# Fitting a helical minibinder to a basic, partly nonpolar site

A surface that mixes exposed nonpolar side chains with arginine and lysine poses a double problem: a binder must cover the greasy groups without leaving charges or hydrogen-bonding groups buried and unpaired. The target, an acetyltransferase-like isoleucine patch superfamily enzyme from Bacteroidota, presented such a site along its N-terminal helix and neighbouring loops and strands.

Target sequence: MKNRFKQRMILIRNRWGLSNSVQRCRESTVSITGNLIGTTVRVRGRSTVIIPRGSRVRDAQILVQGNDNRLEFGPGVKFTGTIELFGDGNTLRIGKDTKIAGANFIVHGGTKVEVGPACYISTQVDVRTTDSHSILDSDGIRINPDNDVYIGEHVWLGRMVSVLKGARINAGSMIGTMSLVTGTIPANVIAAGVPARPIRAGISWTKDKPGRDV

The starting design, a 91-residue minibinder, faced the site mainly with its third and fourth helices.

Starting sequence: SDEELVQSFADFFNDKDSVKTQLEKIRFLLKRAMQLLKNGLDPDVVHRLAKVIYDQMMKVLEKLSEEFAAAFEELMDMLEELLEKIHEAQQ

In silico complex, binder last:
Amino acid sequence: MKNRFKQRMILIRNRWGLSNSVQRCRESTVSITGNLIGTTVRVRGRSTVIIPRGSRVRDAQILVQGNDNRLEFGPGVKFTGTIELFGDGNTLRIGKDTKIAGANFIVHGGTKVEVGPACYISTQVDVRTTDSHSILDSDGIRINPDNDVYIGEHVWLGRMVSVLKGARINAGSMIGTMSLVTGTIPANVIAAGVPARPIRAGISWTKDKPGRDV
Amino acid sequence: SDEELVQSFADFFNDKDSVKTQLEKIRFLLKRAMQLLKNGLDPDVVHRLAKVIYDQMMKVLEKLSEEFAAAFEELMDMLEELLEKIHEAQQ
């Protein structure tokens, strides 16, 4: 009897995110007043994490390791996924009311990821400022340096989109499912492909579900 | 304040109460949390209330006897229903 009940209670805990962990050191500045649901946050070093009231972080793992890193959510951000800031001087800023249904952010090498307000980022999205490993030329010099990522306001990233180091997605654009963004996407376009290219300009989008009106 | 409400749920429990009384208090708070959710309390706050109730249910389970098994199972059903409704409200 008790073993079955214990197993069921553990499944309830895990399914509904009734356990969270926030680990920090004395040097860190951590202000988490948003709602954590099934989320782990680890801050190791002299870095800053701000998750304000009105935000929700669900089924997430957040690691900030090193000094002078900054992770900052705007109010109303809803986040699911993973975040890794590793090394010194990295920044990830996610603007007001952006919803991220499932993304992995990897920010290394003293780089910045900025995500504007009112974005919708779908599931299985990958955003990274680094390739994690070095590609060397014949003289042993790294040729794939880390670089910033910029995502403007009101951008829609479809499922399984990858946004790589140096990418810039300007405001209002939609990036199609399974696309790879390596360069600059103009404002107010649909872009898609590997690598992603504009396929239609002059668009806008809305989160509202479509009606059947004619 | 939201912190005062969450603390009031925690303070309602008393480890010196009988198992029967602790189960009755759990049932009462599950019903109260559902009522608060239906009356428009922020579902993220109600999620925090559910966590307080969950933690108490785990404490009671450690000392649960067979005579209370059916009652405890009903409370697990009620907790899951509450958690489902919280999740729906968070969408």

All structures were modelled, so every effect on binding is a prediction rather than a measurement.

## 1. Threonine in place of Asp2

Asp2, in the binder's first helix, only grazed target Arg53. Following the change to threonine, the complex showed unchanged predicted binding, and the starting design remained the current lead. Thr2 made no lasting contact, suggesting that this peripheral acid had contributed little.

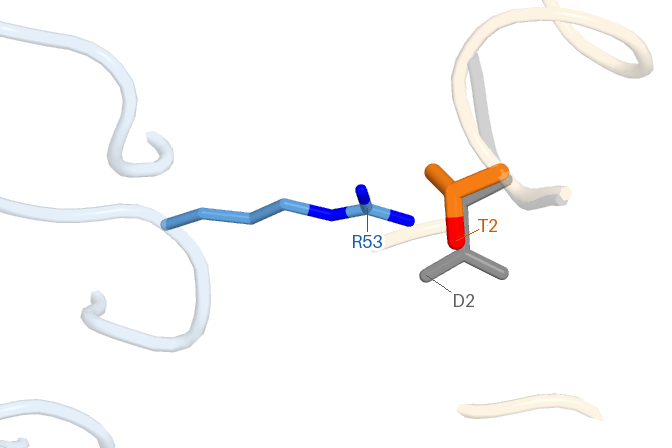
Threonine (orange) in place of Asp2 (gray), with target Arg53 (blue) and the old binder superimposed on the new pose. Only one of the repeated predictions is pictured each time, with dashes for its possible hydrogen bonds; the discussion ignores those that don't recur across predictions.

## 2. Aspartate in place of Glu80

Glu80, in binder helix 4, formed a salt bridge with target Arg8 and rested against Ile12. The aspartate mutant was predicted to bind about as strongly and was not retained. The shorter acid instead hydrogen-bonded to target Trp16, while binder Leu79 met target Ile12, so gains may have offset losses.

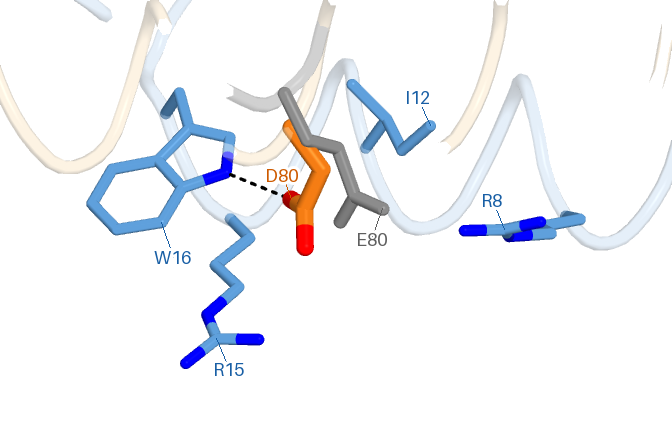
Aspartate in place of Glu80, with target Arg8, Ile12, Arg15 and Trp16.

## 3. Tyrosine in place of His87

His87, further along binder helix 4, lay against target Trp16. With tyrosine there, the modelled interface became stronger, and this mutant became the current lead. Tyr87 kept the tryptophan contact and also reached target Arg58. Its longer aromatic side chain probably offered more surface to the flat indole and guanidinium groups.

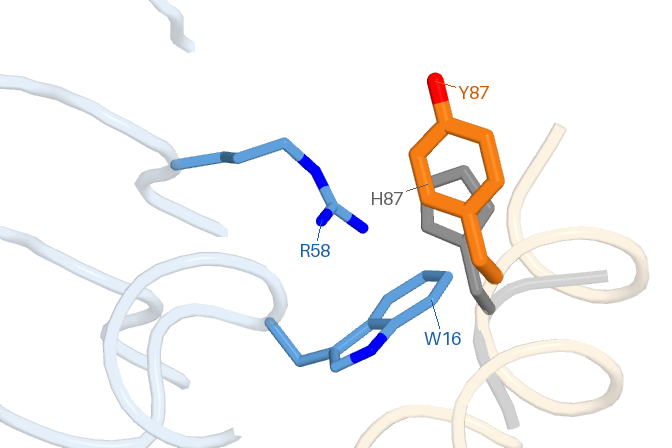
Tyrosine in place of His87, with target Trp16 and Arg58.

## 4. Methionine in place of Gln90

Gln90, at the end of binder helix 4, touched target Arg56 and hydrogen-bonded to Arg58. The methionine mutant outperformed the current lead in the prediction and replaced it. Met90 gave up the hydrogen bond but nestled against target Ile37 and Arg56, while binder Tyr87 gained a hydrogen bond to the backbone of target Trp16. A flexible, nonpolar side chain plausibly suited the isoleucine and the arginine's aliphatic stem better than an amide did.

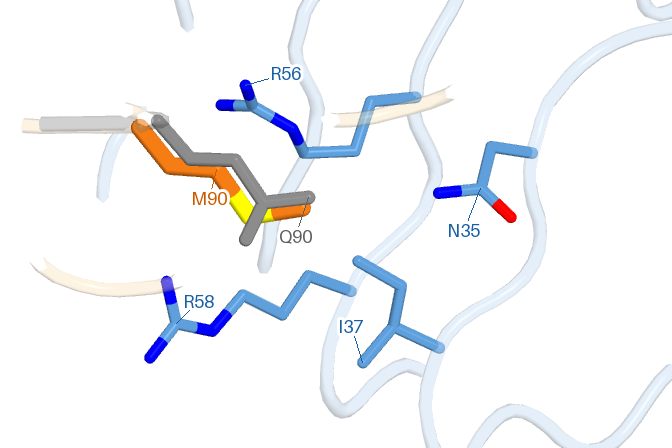
Methionine in place of Gln90, with target Asn35, Ile37, Arg56 and Arg58.

## 5. Arginine in place of Phe72

Phe72, in binder helix 4, contacted target Phe5 and Met9. Following mutation to arginine, computed binding was essentially unchanged, and the current lead stood. Arg72 kept only the Phe5 contact, and binder Leu61, Glu62 and Leu64 let go of target Lys6, Lys2 and Phe5, respectively. A new salt bridge between binder Glu73 and target Arg8 may have compensated.

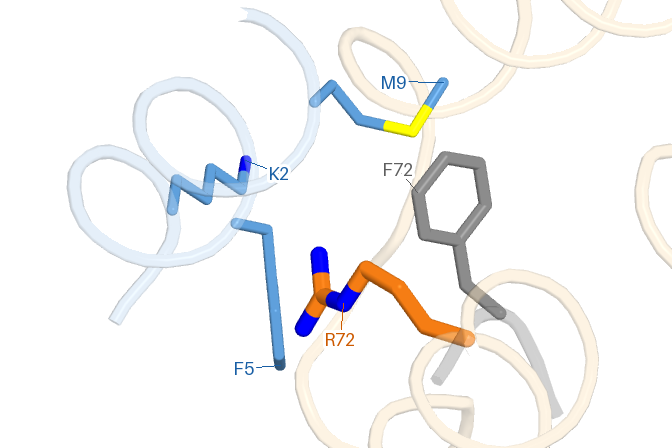
Arginine in place of Phe72, with target Lys2, Phe5 and Met9.

## 6. Arginine in place of Leu83

Leu83, in binder helix 4, sat against target Trp16 and Leu18. The arginine mutant was expected to bind far less strongly and was discarded. Arg83 still touched Trp16 but left Leu18 and lay against target Arg15. Binder His47 and Glu84 also lost packing against target Leu18 and Trp16, respectively. Charge repulsion and poorer nonpolar coverage probably outweighed new contacts elsewhere with target Ile12 and Trp16.

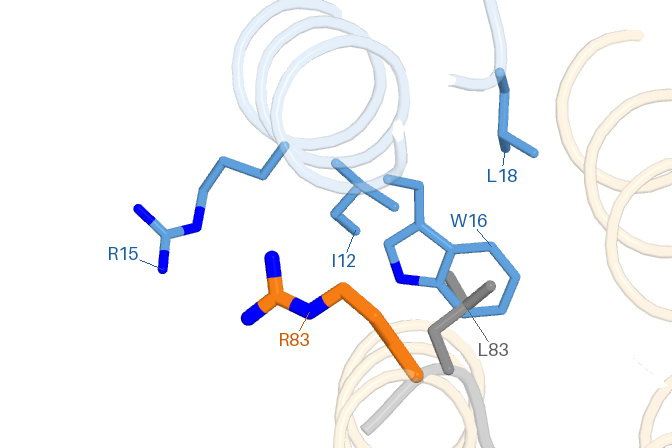
Arginine in place of Leu83, with target Ile12, Arg15, Trp16 and Leu18.

## 7. Alanine in place of Asp55

Asp55, in binder helix 3, had no persistent partner on the target. With alanine, the predicted interface grew stronger, and the mutation joined Tyr87 and Met90 in the current lead. Ala55 likewise lacked a partner, but binder His47 gained packing and a hydrogen bond with target Asn35, and binder Asp2 settled against target Arg53. Alanine's helical preference may have helped indirectly, although contacts at position 55 itself did not explain the gain.

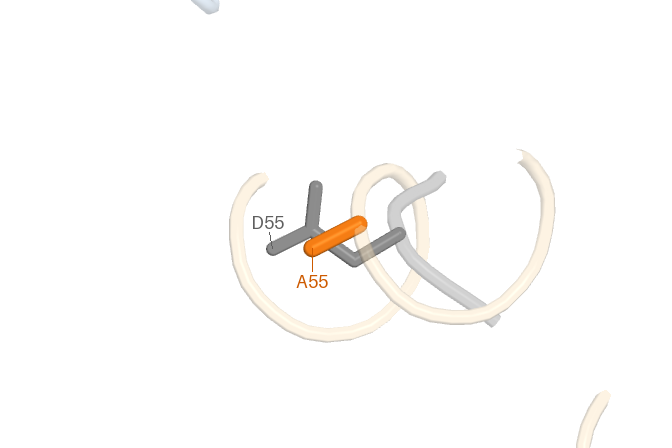
Alanine in place of Asp55, with no target residue near enough to be drawn.

## 8. Phenylalanine in place of Ala69

Ala69, early in binder helix 4, touched target Met1 and Phe5. In the model, the phenylalanine mutant performed like the current lead, which was kept. The ring found no additional partners, while binder Glu73 lost its salt bridge to target Arg4 and binder Asp2 left target Arg53. Extra bulk apparently brought no net benefit.

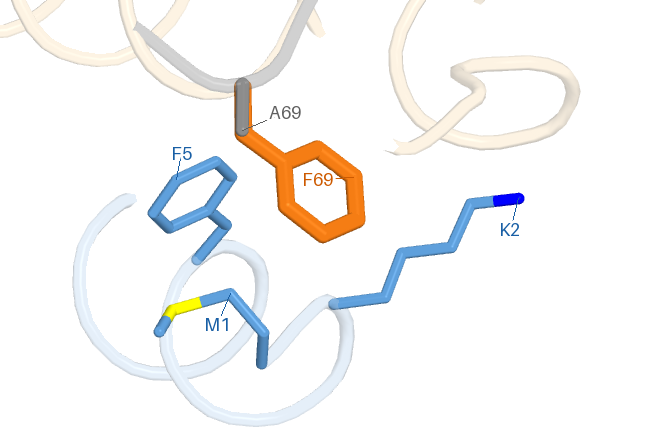
Phenylalanine in place of Ala69, with target Met1, Lys2 and Phe5.

## 9. Methionine in place of Lys51

Lys51, in binder helix 3, lay along target Leu18 and hydrogen-bonded to Asn35 and the Leu36 backbone. The predicted verdict on methionine was worse binding, so lysine stayed. Met51 preserved only the Leu18 contact, and binder His47 and Asp2 parted from target Asn35 and Arg53, respectively. Methionine mimics lysine's stem but lacks its ammonium group, so the missing hydrogen bonds were the likely cost.

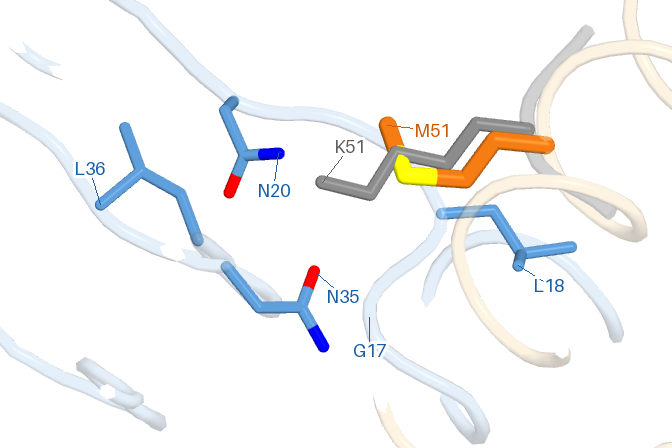
Methionine in place of Lys51, with target Leu18, Asn35 and Leu36.

## 10. Lysine in place of Asp44

Asp44, early in binder helix 3, pressed against target Asn35 and Arg56, hydrogen-bonding to the former and forming a salt bridge with the latter. Following mutation to lysine, the complex showed severely impaired predicted binding, and the mutant was dropped. Lys44 held no stable contact, and binder His47 and Asp2 again left target Asn35 and Arg53. Reversing the charge probably turned attraction to Arg56 into repulsion and disturbed the adjoining polar network.

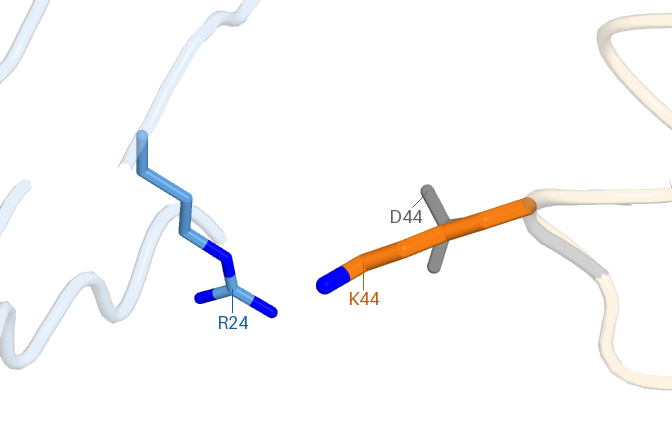
Lysine in place of Asp44, with target Arg24 and the old binder superimposed on the new pose.

## 11. Isoleucine in place of Leu64

Leu64, in the loop between binder helices 3 and 4, touched target Phe5. With isoleucine, the computed interface became neither stronger nor weaker, and leucine was retained. Ile64 reached target Met1 as well, while binder Asp2 left target Arg53. Either isomer seemed able to cover the phenylalanine.

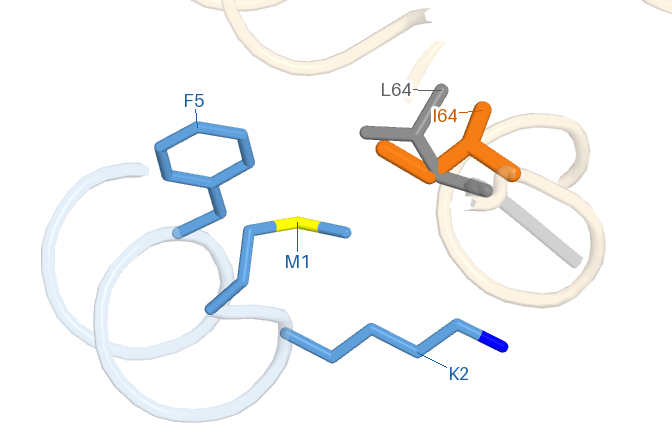
Isoleucine in place of Leu64, with target Met1, Lys2 and Phe5.

## 12. Phenylalanine in place of Leu64

The same binder leucine, resting on target Phe5, was next exchanged for phenylalanine. This mutant was predicted to perform like the current lead and was not carried forward. Phe64 also contacted only Phe5, suggesting that the loop accepted various nonpolar shapes without rewarding size.

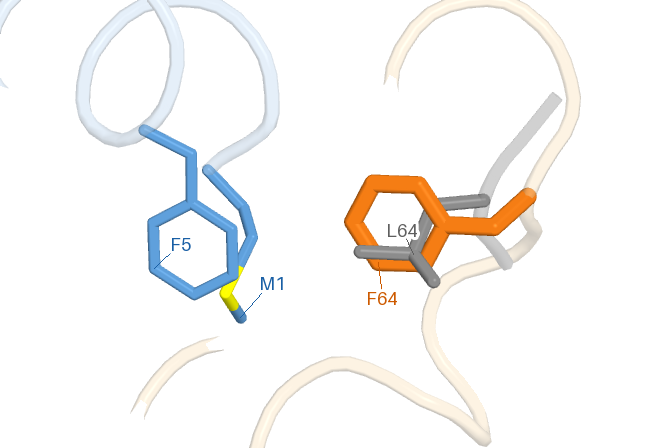
Phenylalanine in place of Leu64, with target Met1 and Phe5.

## 13. Phenylalanine in place of Lys51

Binder Lys51, which linked target Leu18, Asn35 and Leu36, was changed to phenylalanine. The prediction was much worse binding, and the current lead stood. Like methionine, Phe51 touched Leu18 without hydrogen-bonding, and the same His47 and Asp2 contacts disappeared from the binder. The rigid ring may have been harder to accommodate beside polar groups, which would account for the larger penalty.

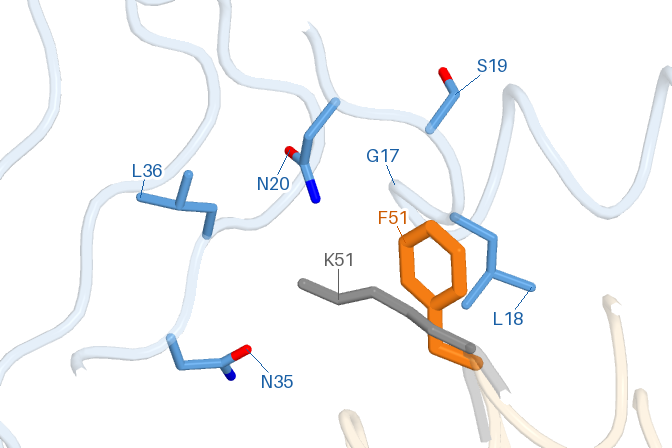
Phenylalanine in place of Lys51, with target Leu18, Asn20, Asn35 and Leu36.

## 14. Arginine in place of Asp44

Binder Asp44, the partner of target Asn35 and Arg56, was changed to arginine. Modelled binding was greatly impaired, so aspartate stayed. Arg44 found no lasting partner, and the losses elsewhere matched those seen with lysine. That both bases behaved alike pointed to charge, although their greater length may also have mattered.

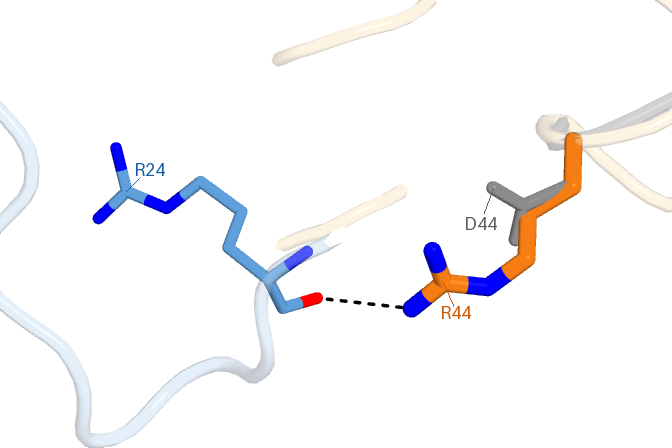
Arginine in place of Asp44, with target Arg24 and the old binder superimposed on the new pose.

## 15. Leucine in place of Arg48

Arg48, in binder helix 3, hydrogen-bonded to the backbone of target Thr33 and leaned on Asn35. The leucine mutant was predicted to bind less strongly and was set aside. Leu48 retained the Asn35 contact, and binder Glu3 met target Arg53, but this apparently did not repay the lost hydrogen bond.

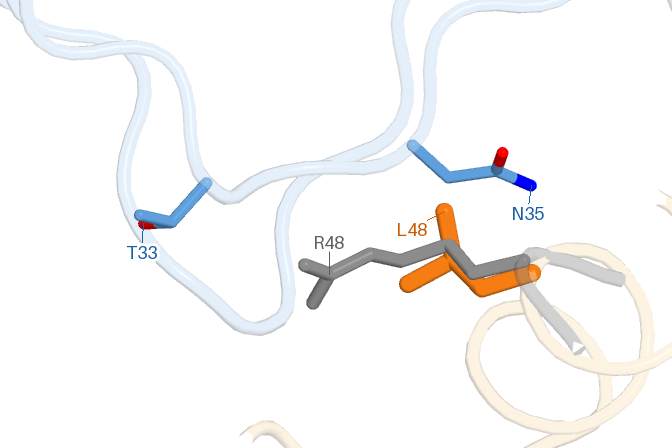
Leucine in place of Arg48, with target Thr33 and Asn35.

## The final design and the site's preferences

The best design was mutant 7, carrying alanine in place of Asp55, tyrosine in place of His87 and methionine in place of Gln90. It was predicted to bind far better than the starting design, with a confidently modelled interface.

Final sequence: SDEELVQSFADFFNDKDSVKTQLEKIRFLLKRAMQLLKNGLDPDVVHRLAKVIYAQMMKVLEKLSEEFAAAFEELMDMLEELLEKIYEAMQ

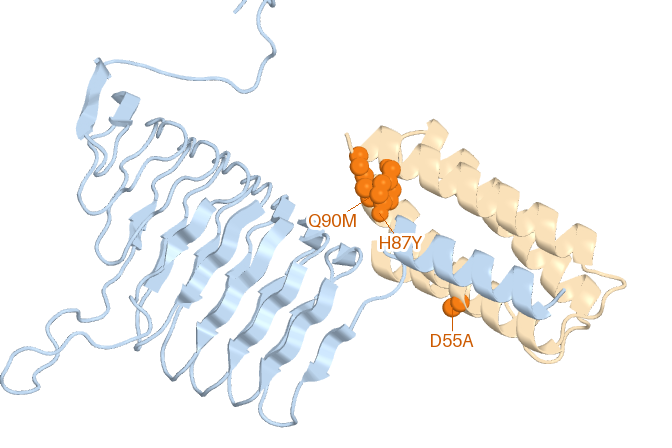
The final complex, with the target pale blue, the binder pale orange and the side chains of Ala55, Tyr87 and Met90 as orange spheres.

The predictions favored a polar network on binder helix 3: aspartate at position 44 for target Asn35 and Arg56, and long hydrogen-bond donors at 48 and 51 for target Thr33, Asn35 and Leu36, with binder His47 alongside. Alanine was preferred to aspartate at 55. On helix 4, they favored leucine at 83 over target Trp16 and Leu18, tyrosine at 87 against target Trp16 and Arg58, and a flexible nonpolar side chain at 90 beside target Ile37.

Binder Tyr54, Met57, Met58, Leu61 and Met76 together covered target Phe5 and Met9, but were never varied. Positions 2, 64, 69, 72 and 80 tolerated the mutations tried without benefiting. The changes to avoid, by these predictions, were positive charge at 44 or 83, each near a target arginine, and nonpolar replacements for the donors at 48 and 51.